Mutating an antibody Fv against a 4Fe-4S dicluster protein

The target is a 4Fe-4S dicluster domain-containing protein from Thermoprotei: MSGEITNVISKDNGRFRVNIIIDRCKECGLCVYVCPRRVLRISNRINKLGYRTVEPAHIERCIGCRSCEYVCPDFAIFIEVVKK

Starting Fv, numbered sequentially along each chain: VH: EVQLQESGPSLVKPSQTLSLTCSVTGDSVSNQVWSWIRKFPGNKLEYMGYIYRGGHTLYHPSLKSRISITRDTSKNQYYLQLNSVTTEDTATYYCASHRSGVWGAGTTVTVSS VL: DIVLTQSPATLSVTPGDSVSLSCRASQSVFTLLHWYQQKSHESPRLLIKYASTLQSGIPSRFSGSGSGTDFTLSINSVETEDFGMYFCQQSFTQIPTFGGGTKLEIK

Structure prediction before any mutation:
């Protein structure tokens, strides 16, 4: 088995970065429901497990609260602070 | 604030099942992800597994065949069972919140004949 | 598993010295690296979360830096209460892993 890399997709708004670990997402939708700024949605991207993955559709709205990170049962989403 | 307290036996014989209880105060056991972590002699730490808010569990692969983490929301407790213990399971066992950095005081379990 | 290698294993210092503790990951953990302190007979105490965020209630002499594979915990002007074990922990994998620890002891 050669060189498999964990696929992480990221977007940031200059203050906060939303990271999605693609192959961990199981399409449960909890992060979408808890986000107070409606940053997230279920995308049409299909991961290796056959699930549609979440995406940061409205990254400009992210306030860095980490509610999405804390609710995800699979740790498929995490927040980073963008340093200047 | 959230507090965690382990309880259970300090001595278990080889081949028996180790059973520990974590009592949670300051939050509902169904509101967070709760874990068991152990520290071996020589200061090596091992994340054993955790139980998710919906009741699903995830376990360290090396323990998957003999570990069980469960909870009881009416008692606000969660539990560790580790089957078929050997002397290599001698450790201090901690309950902890999965990501908020809150740990119990720990309970030392010796596995000995 | 992601292996975290902490160095040095033991660091002997005089109170007032400034020190740096290293944690190296076998593959990138992004900024999902956390630092704990554990003194004898105490539970671990979270010092730094997400590589560089100081946990509430932790003195500002503690700081963290790094991302990816190389991380540093710095203590500016070590105090007598700082002696003990320091562990790094990564949370990028579903089952987190810990480093082997660095013992900070009085010279």
């Amino acid at each position: 088995m050669s060189g498999e890399i964990t696929n992480v997709i990221s977007k940031d708004n200059g203050r906060f970065r939303v990271n999605i670990i693609i192959d961990r997402c199981k399409e449960c939708g909890l992060c979408v429901y808890v986000c107070p700024r409606r940053v997230l949605r279920i995308s049409n991207r299909i991961n290796k497990l056959g699930y549609r993955t979440v995406e940061p559709a409205h990254i400009e709205r992210c306030i860095g609260c980490r509610s999405c990170e804390y609710v995800c049962p699979d740790f498929a989403i995490f927040i980073e602070v963008v340093k200047k | 604030e959230v507090q965690l307290q382990e309880s259970g036996p300090s001595l278990v014989k080889p081949s028996q099942t180790l059973s520990l209880t974590c009592s949670v105060t300051g939050d509902s056991v169904s509101n967070q992800v709760w874990s068991w972590i152990r520290k071996f002699p020589g200061n090596k730490l091992e994340y054993m597994g955790y139980i998710y808010r919906g009741g699903h569990t995830l376990y360290h692969p090396s323990l998957k065949s003999r570990i069980s983490i469960t909870r009881d929301t009416s008692k606000n407790q969660y539990y560790l069972q580790l089957n078929s213990v050997t002397t290599e399971d001698t450790a201090t066992y901690y309950c902890a919140s999965h990501r908020s950095g809150v740990w119990g005081a720990g309970t030392t379990v010796t596995v000995s004949s | 598993d992601i292996v975290l290698t902490q160095s040095p294993a033991t660091l002997s210092v005089t109170p007032g010295d400034s020190v740096s503790l290293s944690c190296r990951a076998s593959q990138s953990v992004f900024t999902l690296l956390h630092w704990y302190q554990q003194k004898s007979h105490e539970s671990p105490r979270l010092l730094i979360k997400y590589a560089s965020t100081l946990q509430s209630g932790i003195p500002s002499r503690f700081s963290g830096s790094g991302s990816g594979t190389d991380f540093t915990l710095s203590i500016n002007s070590v105090e007598t209460e700082d002696f003990g074990m320091y562990f790094c922990q990564q949370s990028f994998t579903q089952i987190p892993t810990f480093g082997g620890g660095t013992k900070l002891e009085i010279k």

Every structure and effect below is a computer prediction, with no lab measurement behind it.

Mutant 1. Light F92W, in CDR-L3, is predicted to be very harmful. Light Phe92 rests against target Ile21, and its backbone hydrogen-bonds to target Arg24. With tryptophan, the Fv has no reliable placement on the target, which suggests that the larger ring fits poorly. The starting Fv remains the working design.

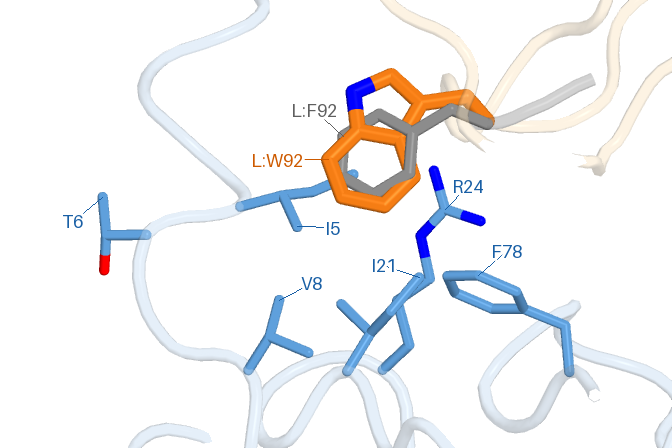
Light F92W near target Ile21, Arg24 and Phe78, with the old side chain gray, the new one orange and target residues blue. These views use one predicted model apiece and draw its polar contacts as dashes; the text counts only contacts that most of the models share.

Mutant 2. Light T31H with light L32T, both in CDR-L1, gives a far poorer predicted binder. Light Thr31 hydrogen-bonds to target Glu80 through both backbone and side chain, while light Leu32 lies against target Phe78. The mutant's binding mode is uncertain. Losing either the small hydrogen-bonding side chain or the hydrophobic contact could be responsible.

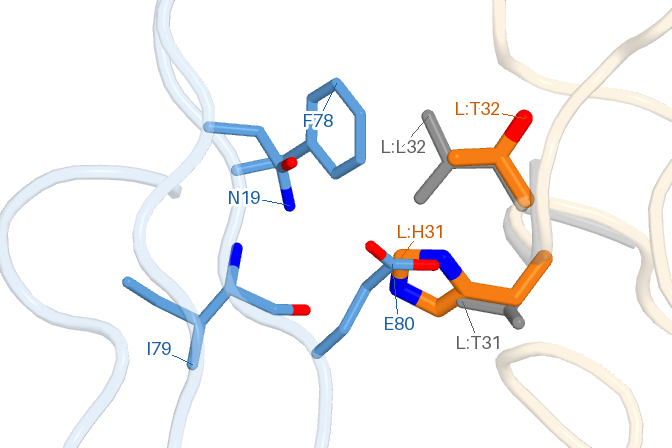
Light T31H and L32T, overlaid on the working design's pose, with target Phe78 and Glu80.

Mutant 3. Light F30L and light Y50W together are expected to reduce affinity sharply. Light Phe30, in CDR-L1, covers target Val8, Phe78 and Glu80. Light Tyr50, in CDR-L2, lies along target Arg66 and Glu69 and hydrogen-bonds to the latter. Leucine offers less flat surface and tryptophan lacks the hydroxyl, but with no dependable complex these are only possible causes.

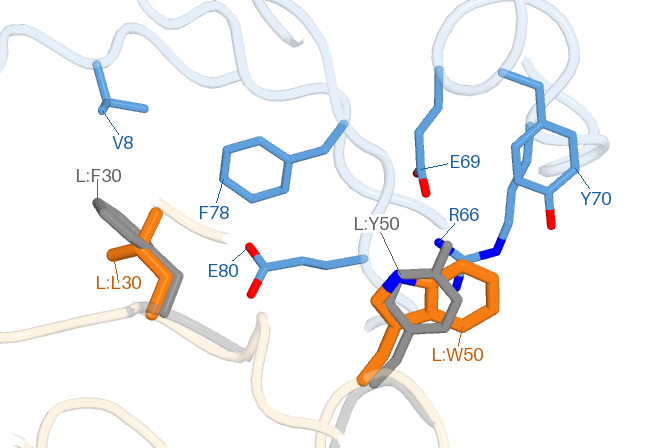
Light F30L and Y50W, overlaid on the working design's pose, with target Val8, Arg66, Glu69 and Phe78.

Mutant 4. Light T93N, in CDR-L3, is predicted to be highly advantageous. Threonine only grazes target Arg24, and so does asparagine, so the contacts at this position do not explain the gain. The mutation is carried into the working design.

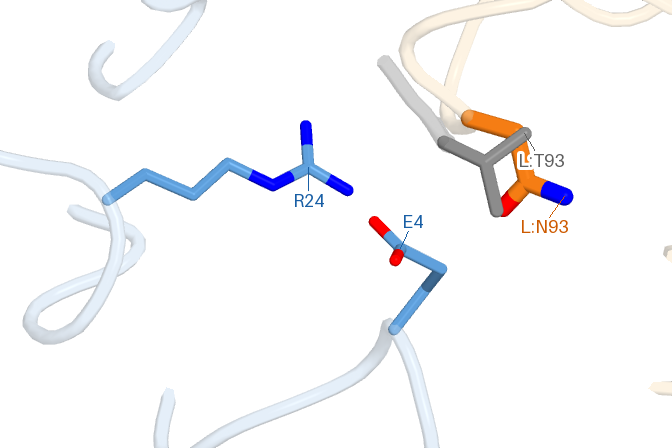
Light T93N beside target Glu4 and Arg24.

Mutant 5. Heavy R99L with light S28L is predicted to be very damaging. Heavy Arg99, in CDR-H3, forms a salt bridge with target Glu69 and leans on target Tyr70 and Phe75, whereas light Ser28, in CDR-L1, merely brushes target Ile5. Neither leucine keeps a consistent contact. Arginine suits a site with both acidic and aromatic groups, so its loss is the likelier cause, though it is not tested alone.

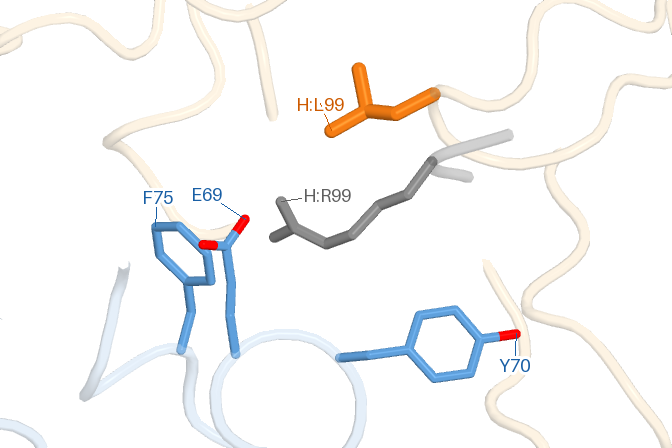
Heavy R99L with target Glu69, Tyr70 and Phe75.

Mutant 6. Combining light Y50K and light F92R is expected to reduce affinity greatly. In the working design, light Tyr50 touches target Arg66 and hydrogen-bonds to target Glu69 and Tyr70, and light Phe92 sits among target Ile5, Ile21 and Phe78. No convincing complex emerges. Flexible cations may be poor substitutes for rings beside an arginine and on a hydrophobic patch.

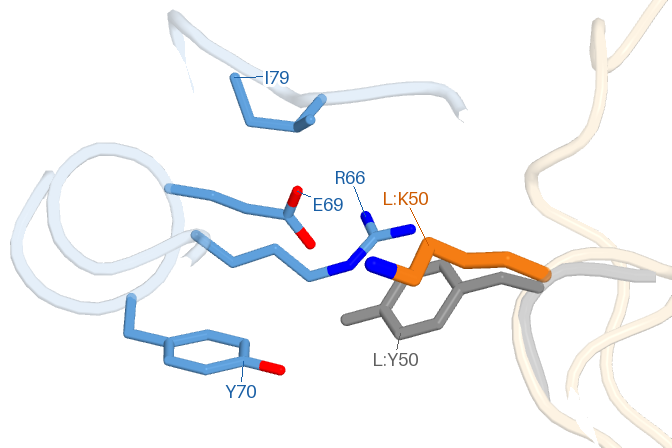
Light Y50K, overlaid on the working design's pose, with target Arg66, Glu69 and Tyr70.

Mutant 7. Light Q94Y, in CDR-L3, is a poorer predicted binder. Glutamine contacts target Arg24 and hydrogen-bonds to the backbone of target Asp74, while tyrosine keeps only the contact with the arginine. The missing bond need not be the cause, since a rigid aromatic ring may simply sit less well here than an aliphatic chain.

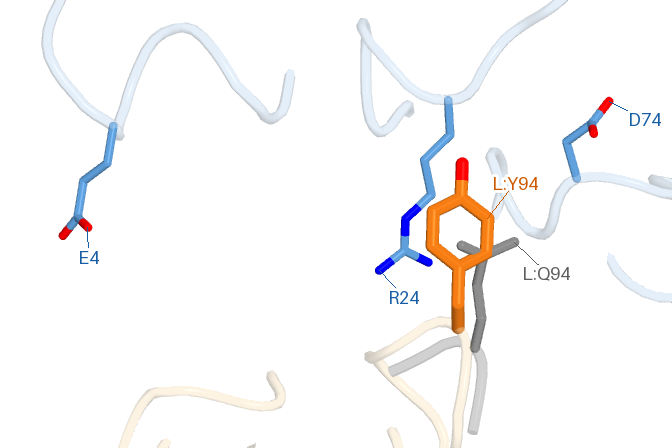
Light Q94Y beside target Glu4, Arg24 and Asp74.

Mutant 8. Light T31V plus light Y50R is predicted to be strongly harmful. Valine resembles threonine in shape but lacks the hydroxyl that bonds to target Glu80. Arginine replaces the tyrosine that bonds to target Glu69 and Tyr70, and could bring positive charge near target Arg66. The modelled arrangement is unreliable, and the two effects cannot be separated.

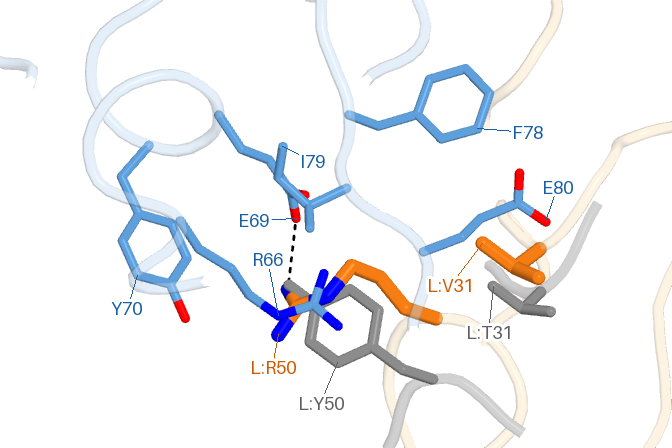
Light T31V and Y50R with target Arg66, Glu69, Tyr70 and Glu80.

Mutant 9. Light Y50V alone is a much poorer predicted binder. The Fv no longer settles clearly on the target. A short, branched side chain probably cannot reach along target Arg66, and valine has no hydroxyl for target Glu69 and Tyr70. This single change shows that the prediction depends on light Tyr50.

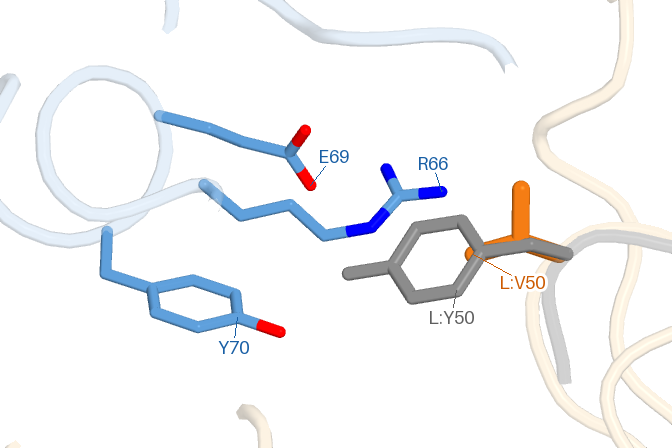
Light Y50V, overlaid on the working design's pose, with target Arg66, Glu69 and Tyr70.

Mutant 10. Heavy H98R with light Q55E is expected to enhance affinity. Heavy His98, in CDR-H3, touches target Phe75 in the starting Fv but has no stable contact in the working design. Arginine reaches that ring, plausibly through its greater length. Light position 55, in CDR-L2, has no lasting contact before or after. The arginine is the more obvious contributor but is not isolated, and both mutations join the working design.

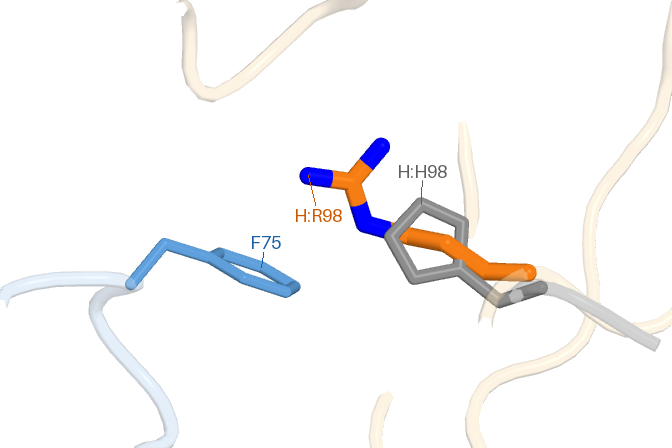
Heavy H98R beside target Phe75.

Mutant 11. Heavy R98V and light Q94K are predicted to be severely damaging as a pair. Valine loses the contact with target Phe75. Lysine lies against target Arg24 and Asp74, but gives up glutamine's backbone hydrogen bond and its contact with target Phe75, and comes close to the like charge of target Lys26. Uncovering the phenylalanine from both chains may explain the drop, perhaps aided by repulsion.

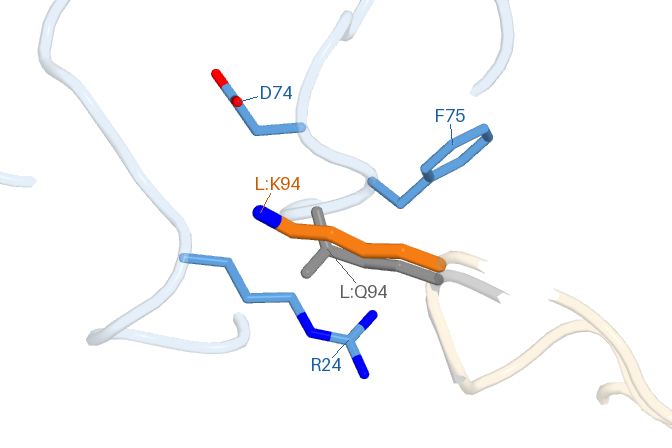
Light Q94K with target Arg24, Asp74 and Phe75.

Mutant 12. Heavy Y50E with light Y50K makes a far poorer predicted binder. Heavy Tyr50, in CDR-H2, presses on target Phe75, and light Tyr50 engages target Arg66 and Glu69. The mutant cannot be placed with confidence. A carboxylate is probably a poor partner for a phenyl ring, although losing light Tyr50 could be enough by itself, as in mutant 9.

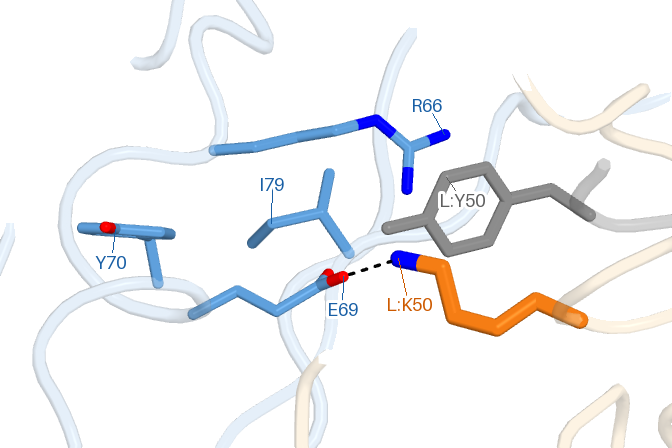
Light Y50K with target Arg66, Glu69, Tyr70 and Ile79.

Mutant 13. Heavy N31S with light Q94I is predicted to be tolerated, with essentially no change. Heavy position 31, in CDR-H1, makes no persistent contact with either side chain. Isoleucine loses the hydrogen bond to target Asp74 but stays against target Arg24 and Phe75, which suggests that the bond is dispensable. Neither mutation is kept.

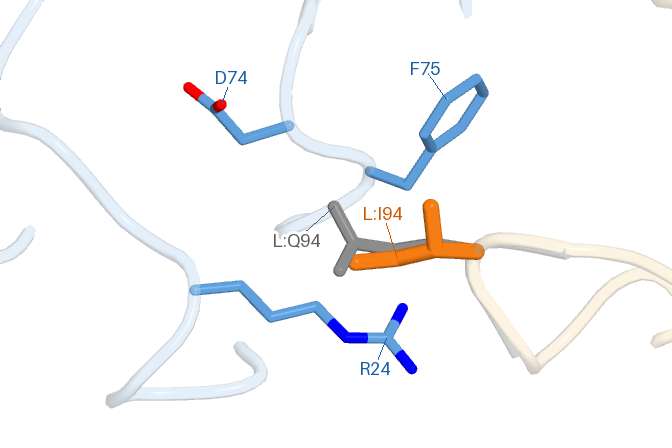
Light Q94I with target Arg24, Asp74 and Phe75.

Mutant 14. Heavy Y52T with light Q94R is predicted to be helpful. Heavy Tyr52, in CDR-H2, hydrogen-bonds to the backbone of target Val71 and contacts target Cys72 and Pro73, while threonine only skims the proline. Light Arg94 loses the bond to target Asp74 but stays against target Phe75 and Arg24, despite the like charge. These losses do not explain a gain. However, heavy Val33 now meets target Phe75, so the loops may close better around that ring. Both mutations enter the working design.

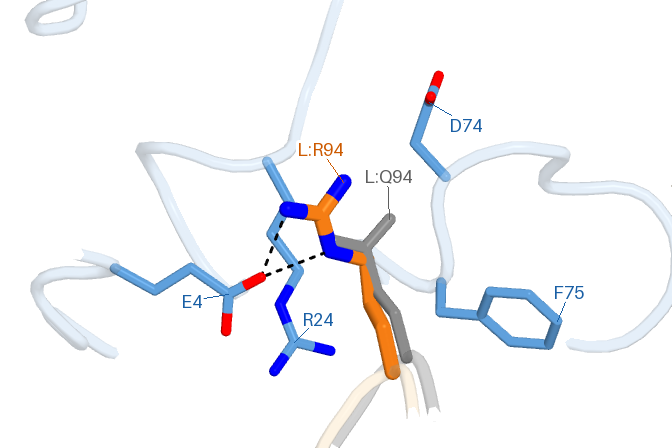
Light Q94R with target Glu4, Arg24, Asp74 and Phe75.

Mutant 15. Light L32Y together with light F92L is expected to reduce affinity steeply. Light Leu32 and Phe92 both touch target Phe78, and the latter also spans target Thr6, Val8 and Ile21. The mutant has no well-defined binding mode. Enlarging one side chain while shrinking the other may spoil their shared fit, even though both remain largely hydrophobic.

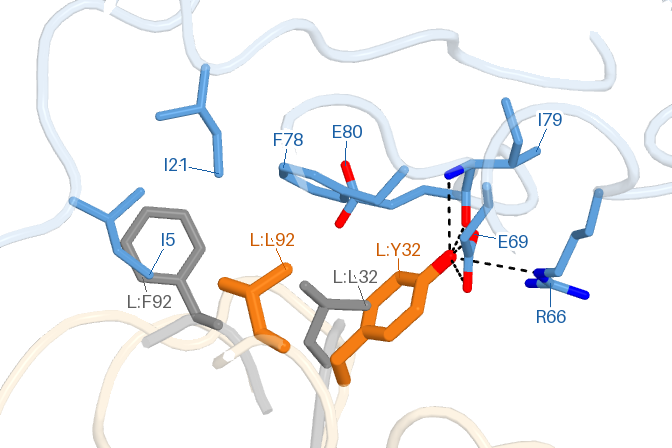
Light L32Y and F92L with target Ile21, Phe78 and Glu80.

Mutant 16. Light F92R, this time alone, is predicted to be very harmful. The ring that covers target Thr6, Val8, Ile21 and Phe78 gives way to a charged chain, and no trustworthy complex results. Taken with mutant 1, this suggests that the patch favors a nonpolar side chain of about phenylalanine's size.

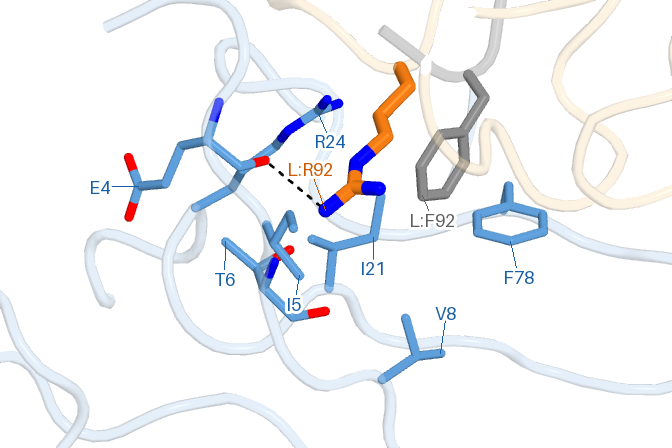
Light F92R with target Thr6, Val8, Ile21 and Phe78.

Mutant 17. Light L32I with light Y50I is a much poorer predicted binder. Isoleucine changes the branching next to target Phe78 and, at light position 50, removes the ring and hydroxyl that meet target Arg66, Glu69 and Tyr70. The placement is again uncertain. Losing the tyrosine could account for the result, so the effect of light L32I remains unknown.

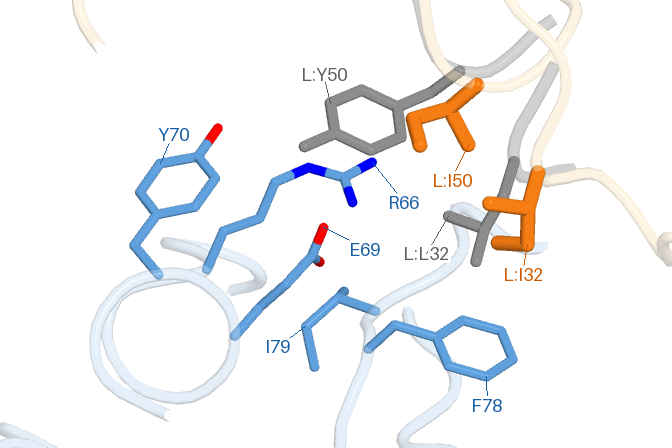
Light L32I and Y50I, overlaid on the working design's pose, with target Arg66, Glu69, Tyr70 and Phe78.

The best design overall is mutant 14, a far better predicted binder than the starting Fv, with a confidently modelled interface. It carries heavy Y52T and H98R, and light Q55E, T93N and Q94R.

Its sequence: VH: EVQLQESGPSLVKPSQTLSLTCSVTGDSVSNQVWSWIRKFPGNKLEYMGYITRGGHTLYHPSLKSRISITRDTSKNQYYLQLNSVTTEDTATYYCASRRSGVWGAGTTVTVSS VL: DIVLTQSPATLSVTPGDSVSLSCRASQSVFTLLHWYQQKSHESPRLLIKYASTLESGIPSRFSGSGSGTDFTLSINSVETEDFGMYFCQQSFNRIPTFGGGTKLEIK

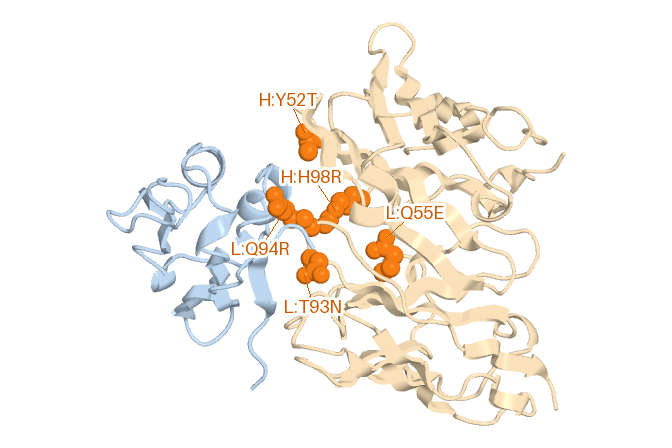
The whole final complex, with the target pale blue, the binder pale orange and side chains that differ from the start as orange spheres.

The predictions favor a binder that covers the target's exposed rings and pairs with the glutamates beside them. Around target Phe78, that means aromatic light Phe30 and Phe92 with aliphatic light Leu32. Target Phe75 is surrounded by hydrophobic heavy Val33, aromatic heavy Tyr50, and the long side chains of heavy Arg98, heavy Arg99 and light Arg94. Target Glu80 pairs with the small hydroxyl side chain of light Thr31, and target Glu69 with light Tyr50 and heavy Arg99.

Single mutations give the firmest support to light Tyr50, Phe92 and Asn93, the last without a clear contact explanation. Most other preferences rest on paired changes or modelled contacts. Heavy position 52 can be small, and light position 94 accepts glutamine, isoleucine or arginine in the combinations tried. The predictions argue against replacing light Tyr50, enlarging or charging light Phe92, placing tyrosine at light position 94, and probably exchanging the CDR-H3 arginines for shorter hydrophobic residues.